Engineer: The site on this DivIVA domain-containing protein mixes a polar, charged helix with loops carrying hydrophobic side chains. An antibody has to cover the greasy parts while replacing the water it strips from the polar ones.

The target is: MALSPHDIESQRFTPVRLRHGYEMSAVDELLDQASAAHTALIQENDDLEARRVDPREVPGGPATMRVMRPEAVREARFEQVRWREGYDIGEVDDFLAAVEASLRELHQRNDALHRG

The starting Fv is: VH: DVQLQESGPSLVKPSQTLSLTCSVTGDSISRYHWSWIRKFPGNRLEYMGYVSKKGKTYYNPSLKSRISITRDTSKNQYYLDLNSVTTEDTATYYCANGNVAYWGQGTLVTVSA VL: DIVLTQSPATLSVTPGNSVSLSCRASQSVDLSFHWYQQKSHESPRLLIKFVSMRASGIPSRFSGSGSGTDFTLSINSVETEDFGMYFCQQYSNNLYTFGGGTKLEIK

The predicted pose of the binder on its target:
């Protein structure tokens, strides 16, 4: 089961400044890429499952080869900040684990649909 | 942390516009999506729509011609206008954040002649 | 639109017993599926997000499960503070929809 792009775009994290938090813009940029990857993979997987497109004729090749991979989420590192607002580290880590799992499922499905 | 508070009239006459304000504290409204939901007598919940962090709006199709959601980032407030109300619009109105995790206290609006 | 049908409409239980609340979707839904609790004279609060993840501060006696069209909220050893309304919710096609609710009441 996968998250929607909306789930990723609407996720809120508690701002913190009296303890270390993740630098906000770096987290936001990663989540923007994850949302775009979800959009592309979901659309292409739906089109392939409905046979609206031939796997061999997908423009630009399979979406799994063109978008953010789950390893990029797992391996992401963010600057930690204090004395200015950052995102709560635990909340970000927990959500990114869900994003990684979701992205992995979508990539695996895309790979399977392209193998036939 | 984040708190949402609805304000506005509790009684509106039929055919008028229902106008509500949501005041947000503990976060900036320009960073996230913000929602309106209502609960009818008999416990039915209806999602009304949201304004995105970039200011774009999305509305429940059942309300499309009557609803407007706007915001004022300088006041950290967002608003609901529902036009041409009838007694069927009597409900408790809630503001909420975009993923509907945090809700305001709710305000009962009665539409009555 | 996706319709969420909750059953039963009312569930009577003696505190200490366990219950399961059902929510069925008219079409398959994905992880964008959540459970809310609303006690009398309170606003709804998020209990379970993304099918099975407890929201912050929610006791471990609450759990969620399911996939596709069938989803369940389980409450192990119901406490007196748990009585109230429970709603399921999903998001798809730019629209949140809610179930009609299950009232959990003392037997």
């Amino acid at each position: 089961m996968a998250l929607s792009p909306h789930d990723i775009e609407s996720q809120r994290f508690t701002p913190v400044r009296l303890r270390h938090g993740y630098e906000m813009s770096a987290v936001d940029e990663l989540l923007d890429q994850a949302s775009a990857a979800h959009t592309a993979l979901i659309q292409e997987n739906d089109d392939l499952e409905a046979r609206r497109v031939d796997p061999r004729e997908v423009p630009g090749g399979p979406a799994t080869m063109r978008v953010m991979r789950p390893e990029a989420v797992r391996e992401a590192r963010f600057e930690q900040v204090r004395w200015r607002e950052g995102y709560d580290i635990g909340e970000v880590d927990d959500f990114l684990a869900a994003v990684e799992a979701s992205l992995r499922e979508l990539h695996q499905r895309n790979d399977a649909l392209h193998r036939g | 942390d984040v708190q949402l508070q609805e304000s506005g009239p509790s009684l509106v006459k039929p055919s008028q516009t229902l106008s509500l304000t949501c005041s947000v504290t503990g976060d900036s409204i320009s960073r996230y999506h913000w929602s309106w939901i209502r609960k009818f007598p008999g416990n039915r919940l209806e999602y009304m729509g949201y304004v995105s962090k970039k200011g774009k709006t999305y509305y429940n199709p059942s309300l499309k011609s009557r609803i407007s959601i706007t915001r004022d980032t300088s006041k950290n407030q967002y608003y609901l206008d529902l036009n041409s109300v009838t007694t069927e619009d009597t409900a408790t109105y809630y503001c909420a954040n975009g993923n509907v995790a945090y809700w305001g206290q709710g305000t009962l609006v009665t539409v009555s002649a | 639109d996706i319709v969420l049908t909750q059953s039963p409409a009312t569930l009577s239980v003696t505190p200490g017993n366990s219950v399961s609340l059902s929510c069925r979707a008219s079409q398959s839904v994905d992880l964008s599926f959540h459970w809310y609790q609303q006690k009398s004279h309170e606003s709804p609060r998020l209990l379970i997000k993304f099918v099975s993840m407890r929201a912050s501060g929610i006791p471990s006696r609450f759990s969620g499960s399911g996939s596709g069209t069938d989803f369940t909220l389980s409450i192990n050893s119901v406490e007196t503070e748990d009585f109230g309304m429970y709603f399921c919710q999903q998001y798809s096609n730019n629209l949140y929809t809610f179930g009609g609710g299950t009232k959990l009441e003392i037997k």

Analyst: Every structure and change in binding here comes from computation, not measurement. Numbering runs sequentially along each chain, and binder residues carry VH or VL.

Engineer: VH D27 forms a salt bridge with target R12, while VL D30 and Y91 hydrogen-bond to the target's A2 backbone and H6, respectively. VH D27F + VL D30N + VL Y91F: keep or toss?

Analyst: Toss; predicted binding worsens sharply, and no reliable pose emerges. Removing two charges and a hydroxyl may cost polar contacts, but the effects can't be separated.

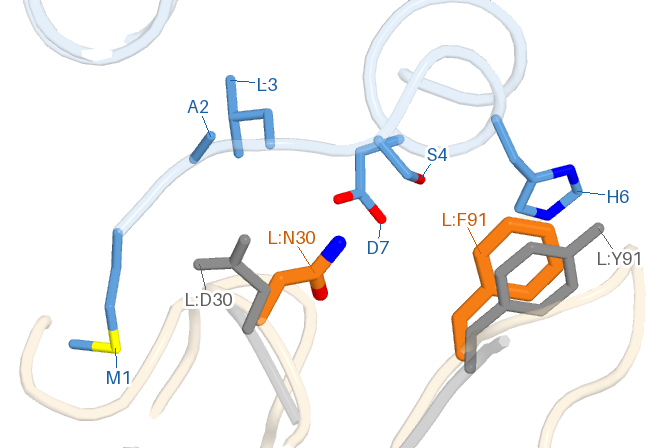
VL D30N + VL Y91F overlaid on the earlier pose near target A2 and H6, with old side chains gray, new ones orange and target residues blue. Throughout, dashed lines are the polar contacts of just the one model drawn; only those that persist from model to model count as bonds in the text.

Engineer: VH D27 and Y32 meet target R12, VH Y50 touches target H6, and VL L31 lies along target M1 to L3. Would VH D27H + VH Y32F + VH Y50R + VL L31A bind less well than the start?

Analyst: Yes, far less well, by prediction. Its placement is uncertain, though losing the acid beside target R12 may contribute.

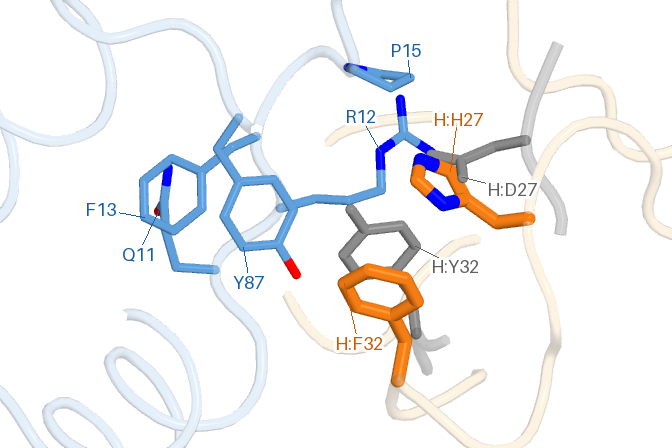
VH Y32F + VH D27H near target R12, F13 and P15.

Engineer: VH H33 rests on target S10, VH G98 grazes target H6 and S10, and VL L31 covers the target's N-terminus. With VH H33D + VH G98T + VL L31M, should we expect improvement?

Analyst: No, expect a steep decline. There is no trustworthy complex to show why.

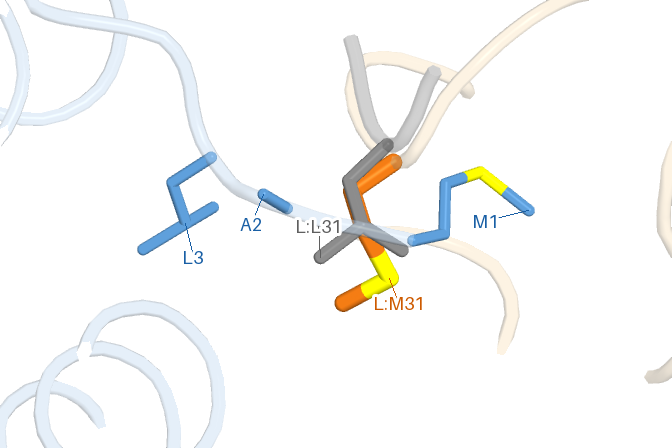
VL L31M beside target M1, A2 and L3.

Engineer: VH H33 and N99 touch target S10, VH S52 has no stable partner, and VL D30 holds target M1 and A2. Tell me whether VH H33Y + VH S52N + VH N99D + VL D30S affects binding.

Analyst: It doesn't appear to in the predictions, so the start stays. VH Y33 hydrogen-bonds to target E9 and VH D99 to the target's R12 backbone, while VH N52 stays idle and VL S30 nearly lets go. Gains and losses may cancel.

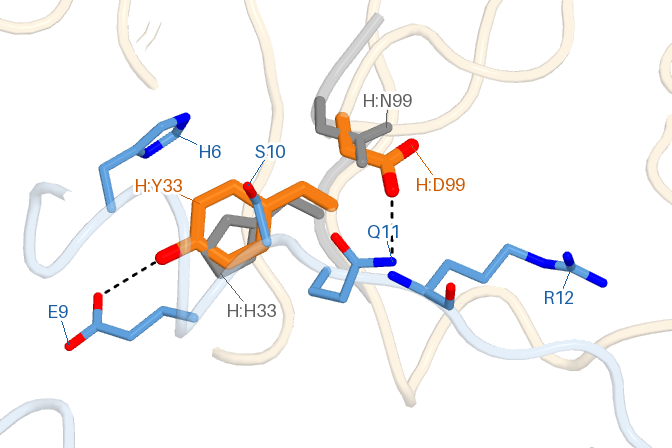
VH H33Y + VH N99D near target E9, S10 and R12.

Engineer: VL F50 sits against target L3, D7 and F95. Does VL F50W make the binder stickier?

Analyst: No, it is predicted to be much less sticky, with no dependable pose. The larger indole may not fit where the phenyl ring does.

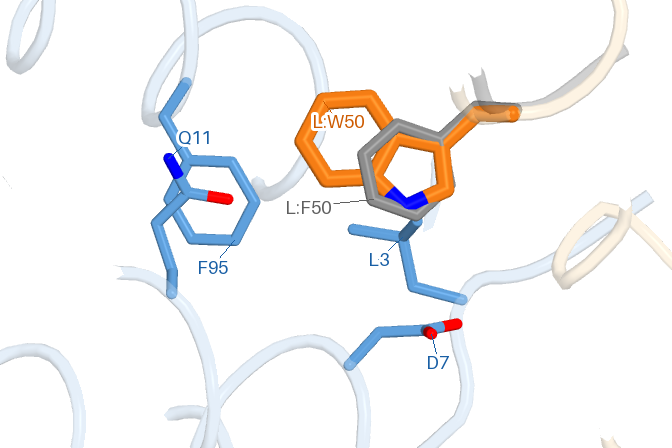
VL F50W among target L3, D7 and F95.

Engineer: VL D30 and L31 bind the target's A2 backbone, VL F50 touches target F95, and VL Y91 holds target H6. VL D30P + VL L31Q + VL F50W + VL Y91R: keep or toss?

Analyst: Toss; computed binding is far worse and the geometry unresolved. VL F50W is damaging alone, so this says little about the others.

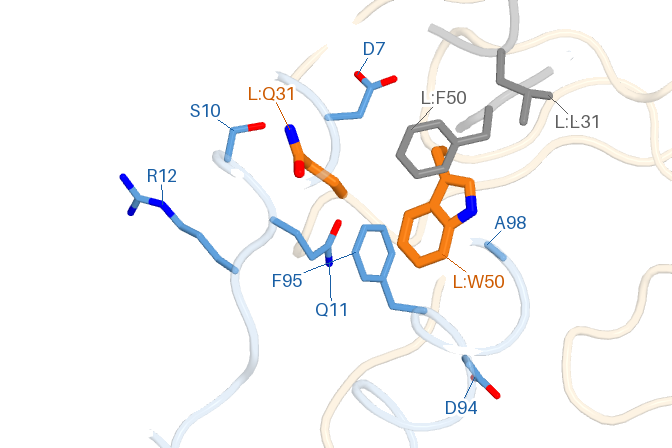
VL F50W + VL L31Q with target D7, F95 and A98.

Engineer: VH R31 skims target M24 and Y87, and VH G98 skims target H6. VL D30 and Y96 hydrogen-bond to target A2 and H6, respectively. Would VH R31W + VH G98Y + VL D30E + VL Y96V bind less well?

Analyst: Yes, modelled binding falls a long way, without a settled pose. Reshaping the surroundings of target H6 is one possible cause.

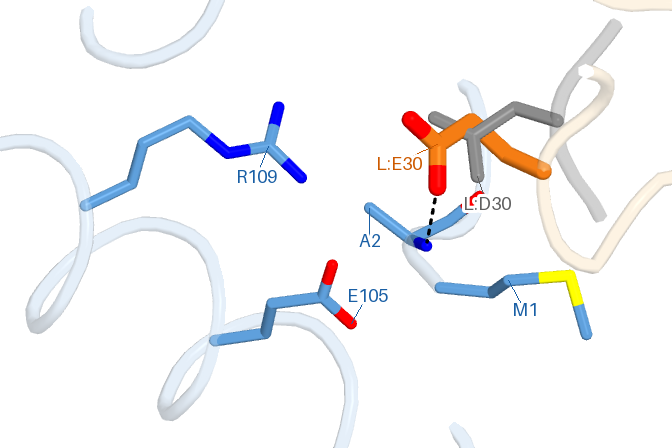
VL D30E near target M1, A2 and R109.

Engineer: VL Y91 gives target H6 both a ring and a hydrogen bond. If we introduce VL Y91L, should we expect improvement?

Analyst: No, expect a large decline. The new contacts are uncertain, but branched leucine is probably a poor replacement for a flat ring against histidine.

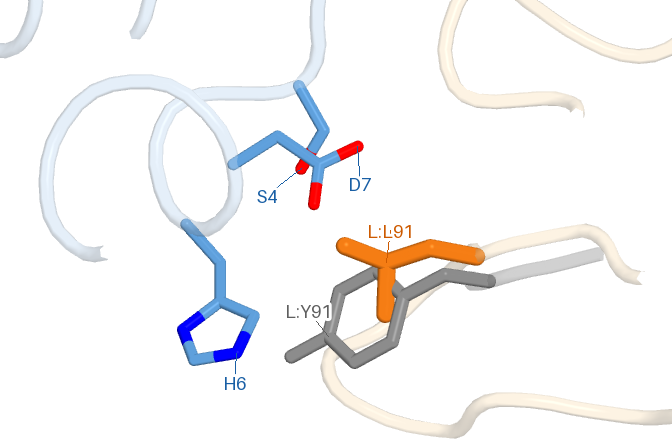
VL Y91L beside target S4, H6 and D7.

Engineer: VL D30 touches target M1 and bonds to the target's A2 backbone. Tell me whether VL D30H affects binding.

Analyst: It seems to: predicted binding weakens greatly, leaving no clear pose. Serine gives up that bond in a variant with no net loss, so histidine's bulk or chemistry may be the trouble.

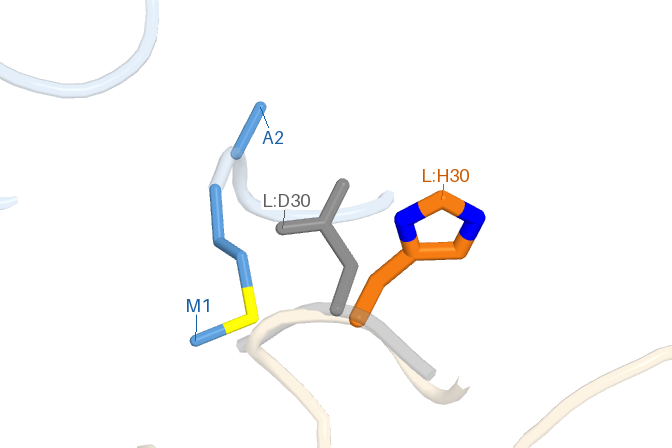
VL D30H beside target M1 and A2.

Engineer: VH Y32 leans on target R12. Does VH Y32H make the binder stickier?

Analyst: Yes, stickier by prediction, and it becomes the best design so far. Histidine still meets target R12. Elsewhere, VH D1 gains a hydrogen bond to target T14, and VH D27 and R31 settle against target P15 and M24. The smaller ring may let its neighbours approach.

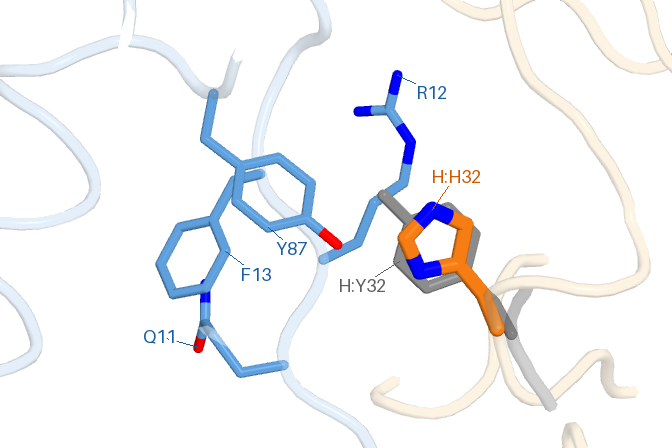
VH Y32H near target R12, F13 and Y87.

Engineer: Now VH R31 touches target M24 and pairs with target E85. VH N97 brushes target S10 and R12, VL V29 brushes target M1, and VL S32 hydrogen-bonds to target D7. VH R31Q + VH N97D + VL V29L + VL S32K: keep or toss?

Analyst: Toss; expected binding drops heavily, and the docking is unreliable. Lysine may be too long for serine's place, despite the nearby acid.

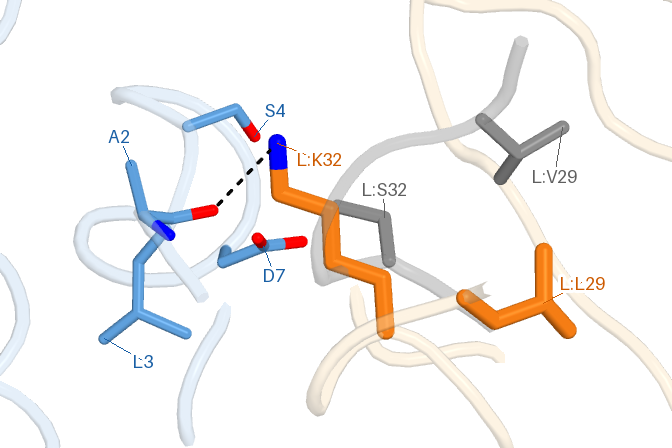
VL S32K + VL V29L near target A2, S4 and D7.

Engineer: VH D27 meets target R12 and P15, VH G98 grazes target H6 and S10, and VL S32 and F50 share target D7. Would VH D27I + VH G98T + VL S32Y + VL F50L bind less well than the best design so far?

Analyst: Yes, much less well in the model, with no credible pose. It removes a salt bridge and enlarges two small residues, any of which could hurt.

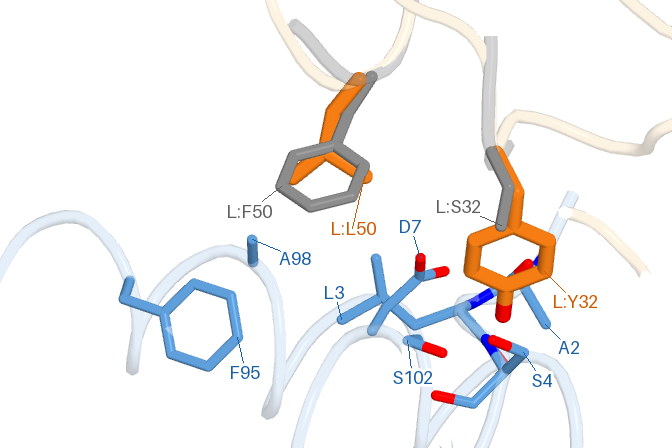
VL S32Y + VL F50L overlaid on the earlier pose near target L3, D7 and F95.

Engineer: VH H33 contacts target E9 and S10, while VL D30 and S32 bond to target A2 and D7. Should we expect VH H33Y + VL D30T + VL S32N to improve things?

Analyst: No, expect a severe decline, with the contacts undetermined. VH H33Y also appears in the neutral variant, which tentatively points to the VL substitutions.

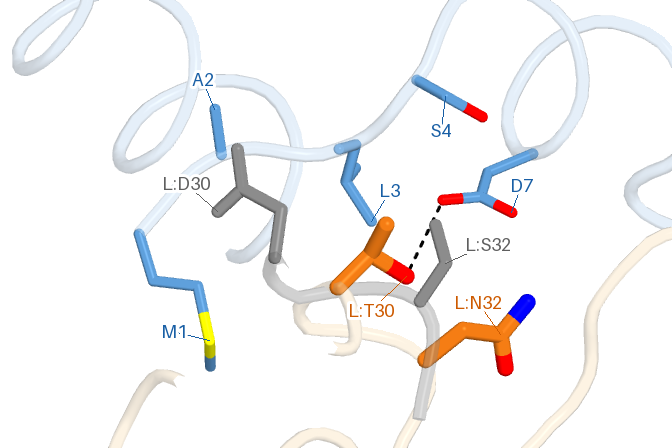
VL D30T + VL S32N near target A2, S4 and D7.

Engineer: VH H32 rests on target R12, VH H33 on target E9 and S10, and VL Y91 on target H6. Tell me whether VH H32Y + VH H33W + VL Y91W affects binding.

Analyst: It seems to: predicted binding improves, and all three carry forward. The restored VH Y32 keeps target R12, VH W33 extends to target H6, and VL W91 stays against that histidine. VH R31 gains a hydrogen bond to target Y87, while VH D27, Y50 and N99 lose some packing. Broader cover of target H6 may explain it, though no substitution is isolated.

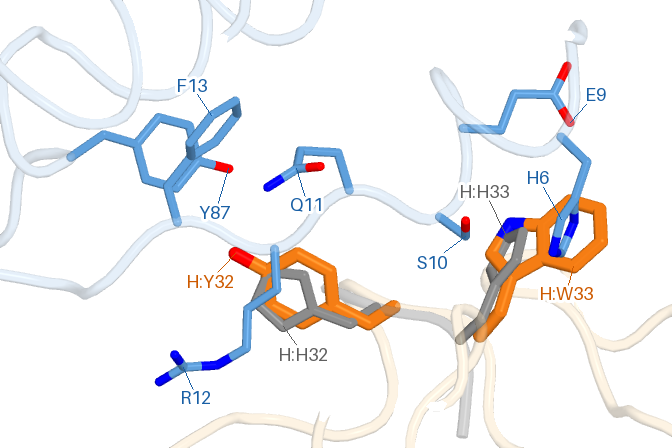
VH H33W + VH H32Y near target H6, E9, S10 and R12.

Engineer: VH G26 skims target R12 and P15, VH W33 spans target H6, E9 and S10, VH Y50 now lacks a steady partner, and VL D30 holds target M1 and A2. Does VH G26H + VH W33M + VH Y50H + VL D30E make the binder stickier?

Analyst: Yes, it is computed to be stickier, and all four are kept. VH M33 covers the same patch, and both histidines touch only lightly. VL E30 keeps the backbone bond to target A2 and adds a salt bridge to target R109. VH N99 regains target S10, while VH D27 and VL Y96 lose packing. Glutamate's reach may help, but it also appears in a far worse variant, so the credit belongs to the set.

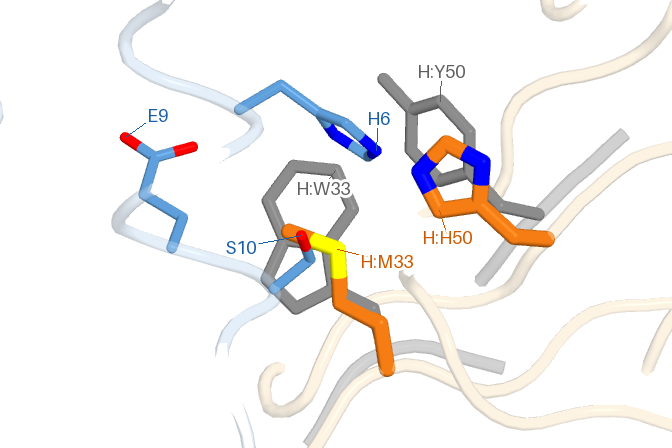
VH W33M + VH Y50H beside target H6, E9 and S10.

Engineer: VH R31 lies on target M24, VH K53 grazes target D32, and VL W91 covers target H6. VH R31Y + VH K53G + VL W91L: keep or toss?

Analyst: Toss; predicted binding worsens greatly. VH Y31 only brushes target D28, and VH G53 has no steady contact. VL L91 still meets target H6, which gains other partners, but VH D1 and Y102 release target R12. That loss may matter, as may leucine, which is harmful alone at VL 91.

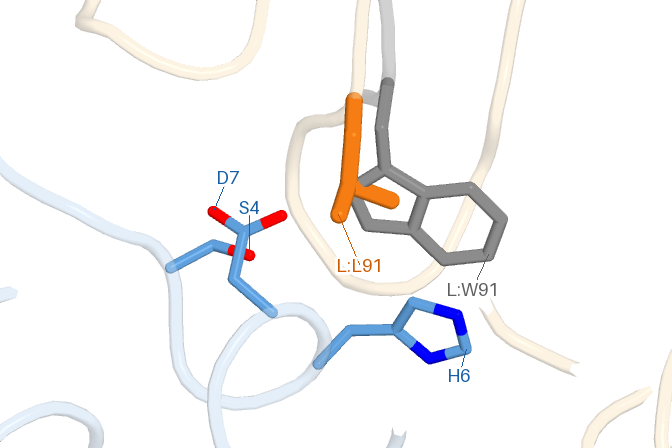
VL W91L beside target S4, H6 and D7.

Engineer: Which design is best overall?

Analyst: The one carrying VH G26H + VH H33M + VH Y50H + VL D30E + VL Y91W, which is predicted to bind far better than the start, with a confidently modelled interface.

Its sequence is: VH: DVQLQESGPSLVKPSQTLSLTCSVTHDSISRYMWSWIRKFPGNRLEYMGHVSKKGKTYYNPSLKSRISITRDTSKNQYYLDLNSVTTEDTATYYCANGNVAYWGQGTLVTVSA VL: DIVLTQSPATLSVTPGNSVSLSCRASQSVELSFHWYQQKSHESPRLLIKFVSMRASGIPSRFSGSGSGTDFTLSINSVETEDFGMYFCQQWSNNLYTFGGGTKLEIK

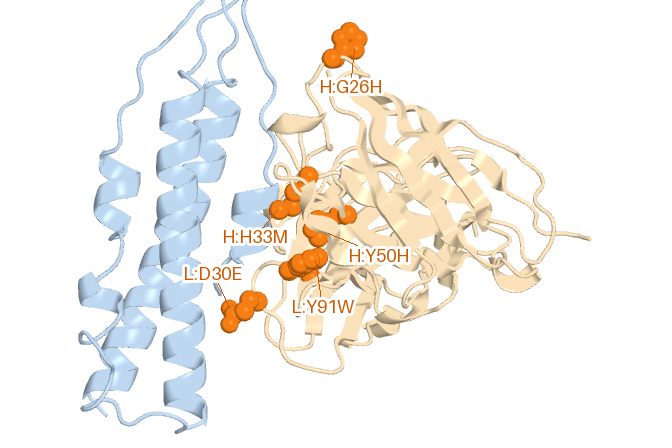
The final complex, with the target pale blue, the binder pale orange and side chains that differ from the start as orange spheres.

Engineer: What does this target want from a binder?

Analyst: The predictions favor surrounding target R12 with acids at VH 1 and 27 and rings at VH 32 and 102. Around target H6, they favor tryptophan or tyrosine at VL 91, a hydrogen bond from VL Y96, and methionine or tryptophan at VH 33. Along the target's N-terminus, VL L31 pairs with the backbone, small VL S32 bonds to target S4 and D7, VL F50 meets target L3 and F95, and VL E30 reaches target R109.

The clearest things to avoid are tryptophan at VL 50, leucine at VL 91 and histidine at VL 30, each predicted to be costly alone. Replacing VH D27 or enlarging VH G98 or VL S32 also looks unfavorable, though that evidence comes only from combined substitutions.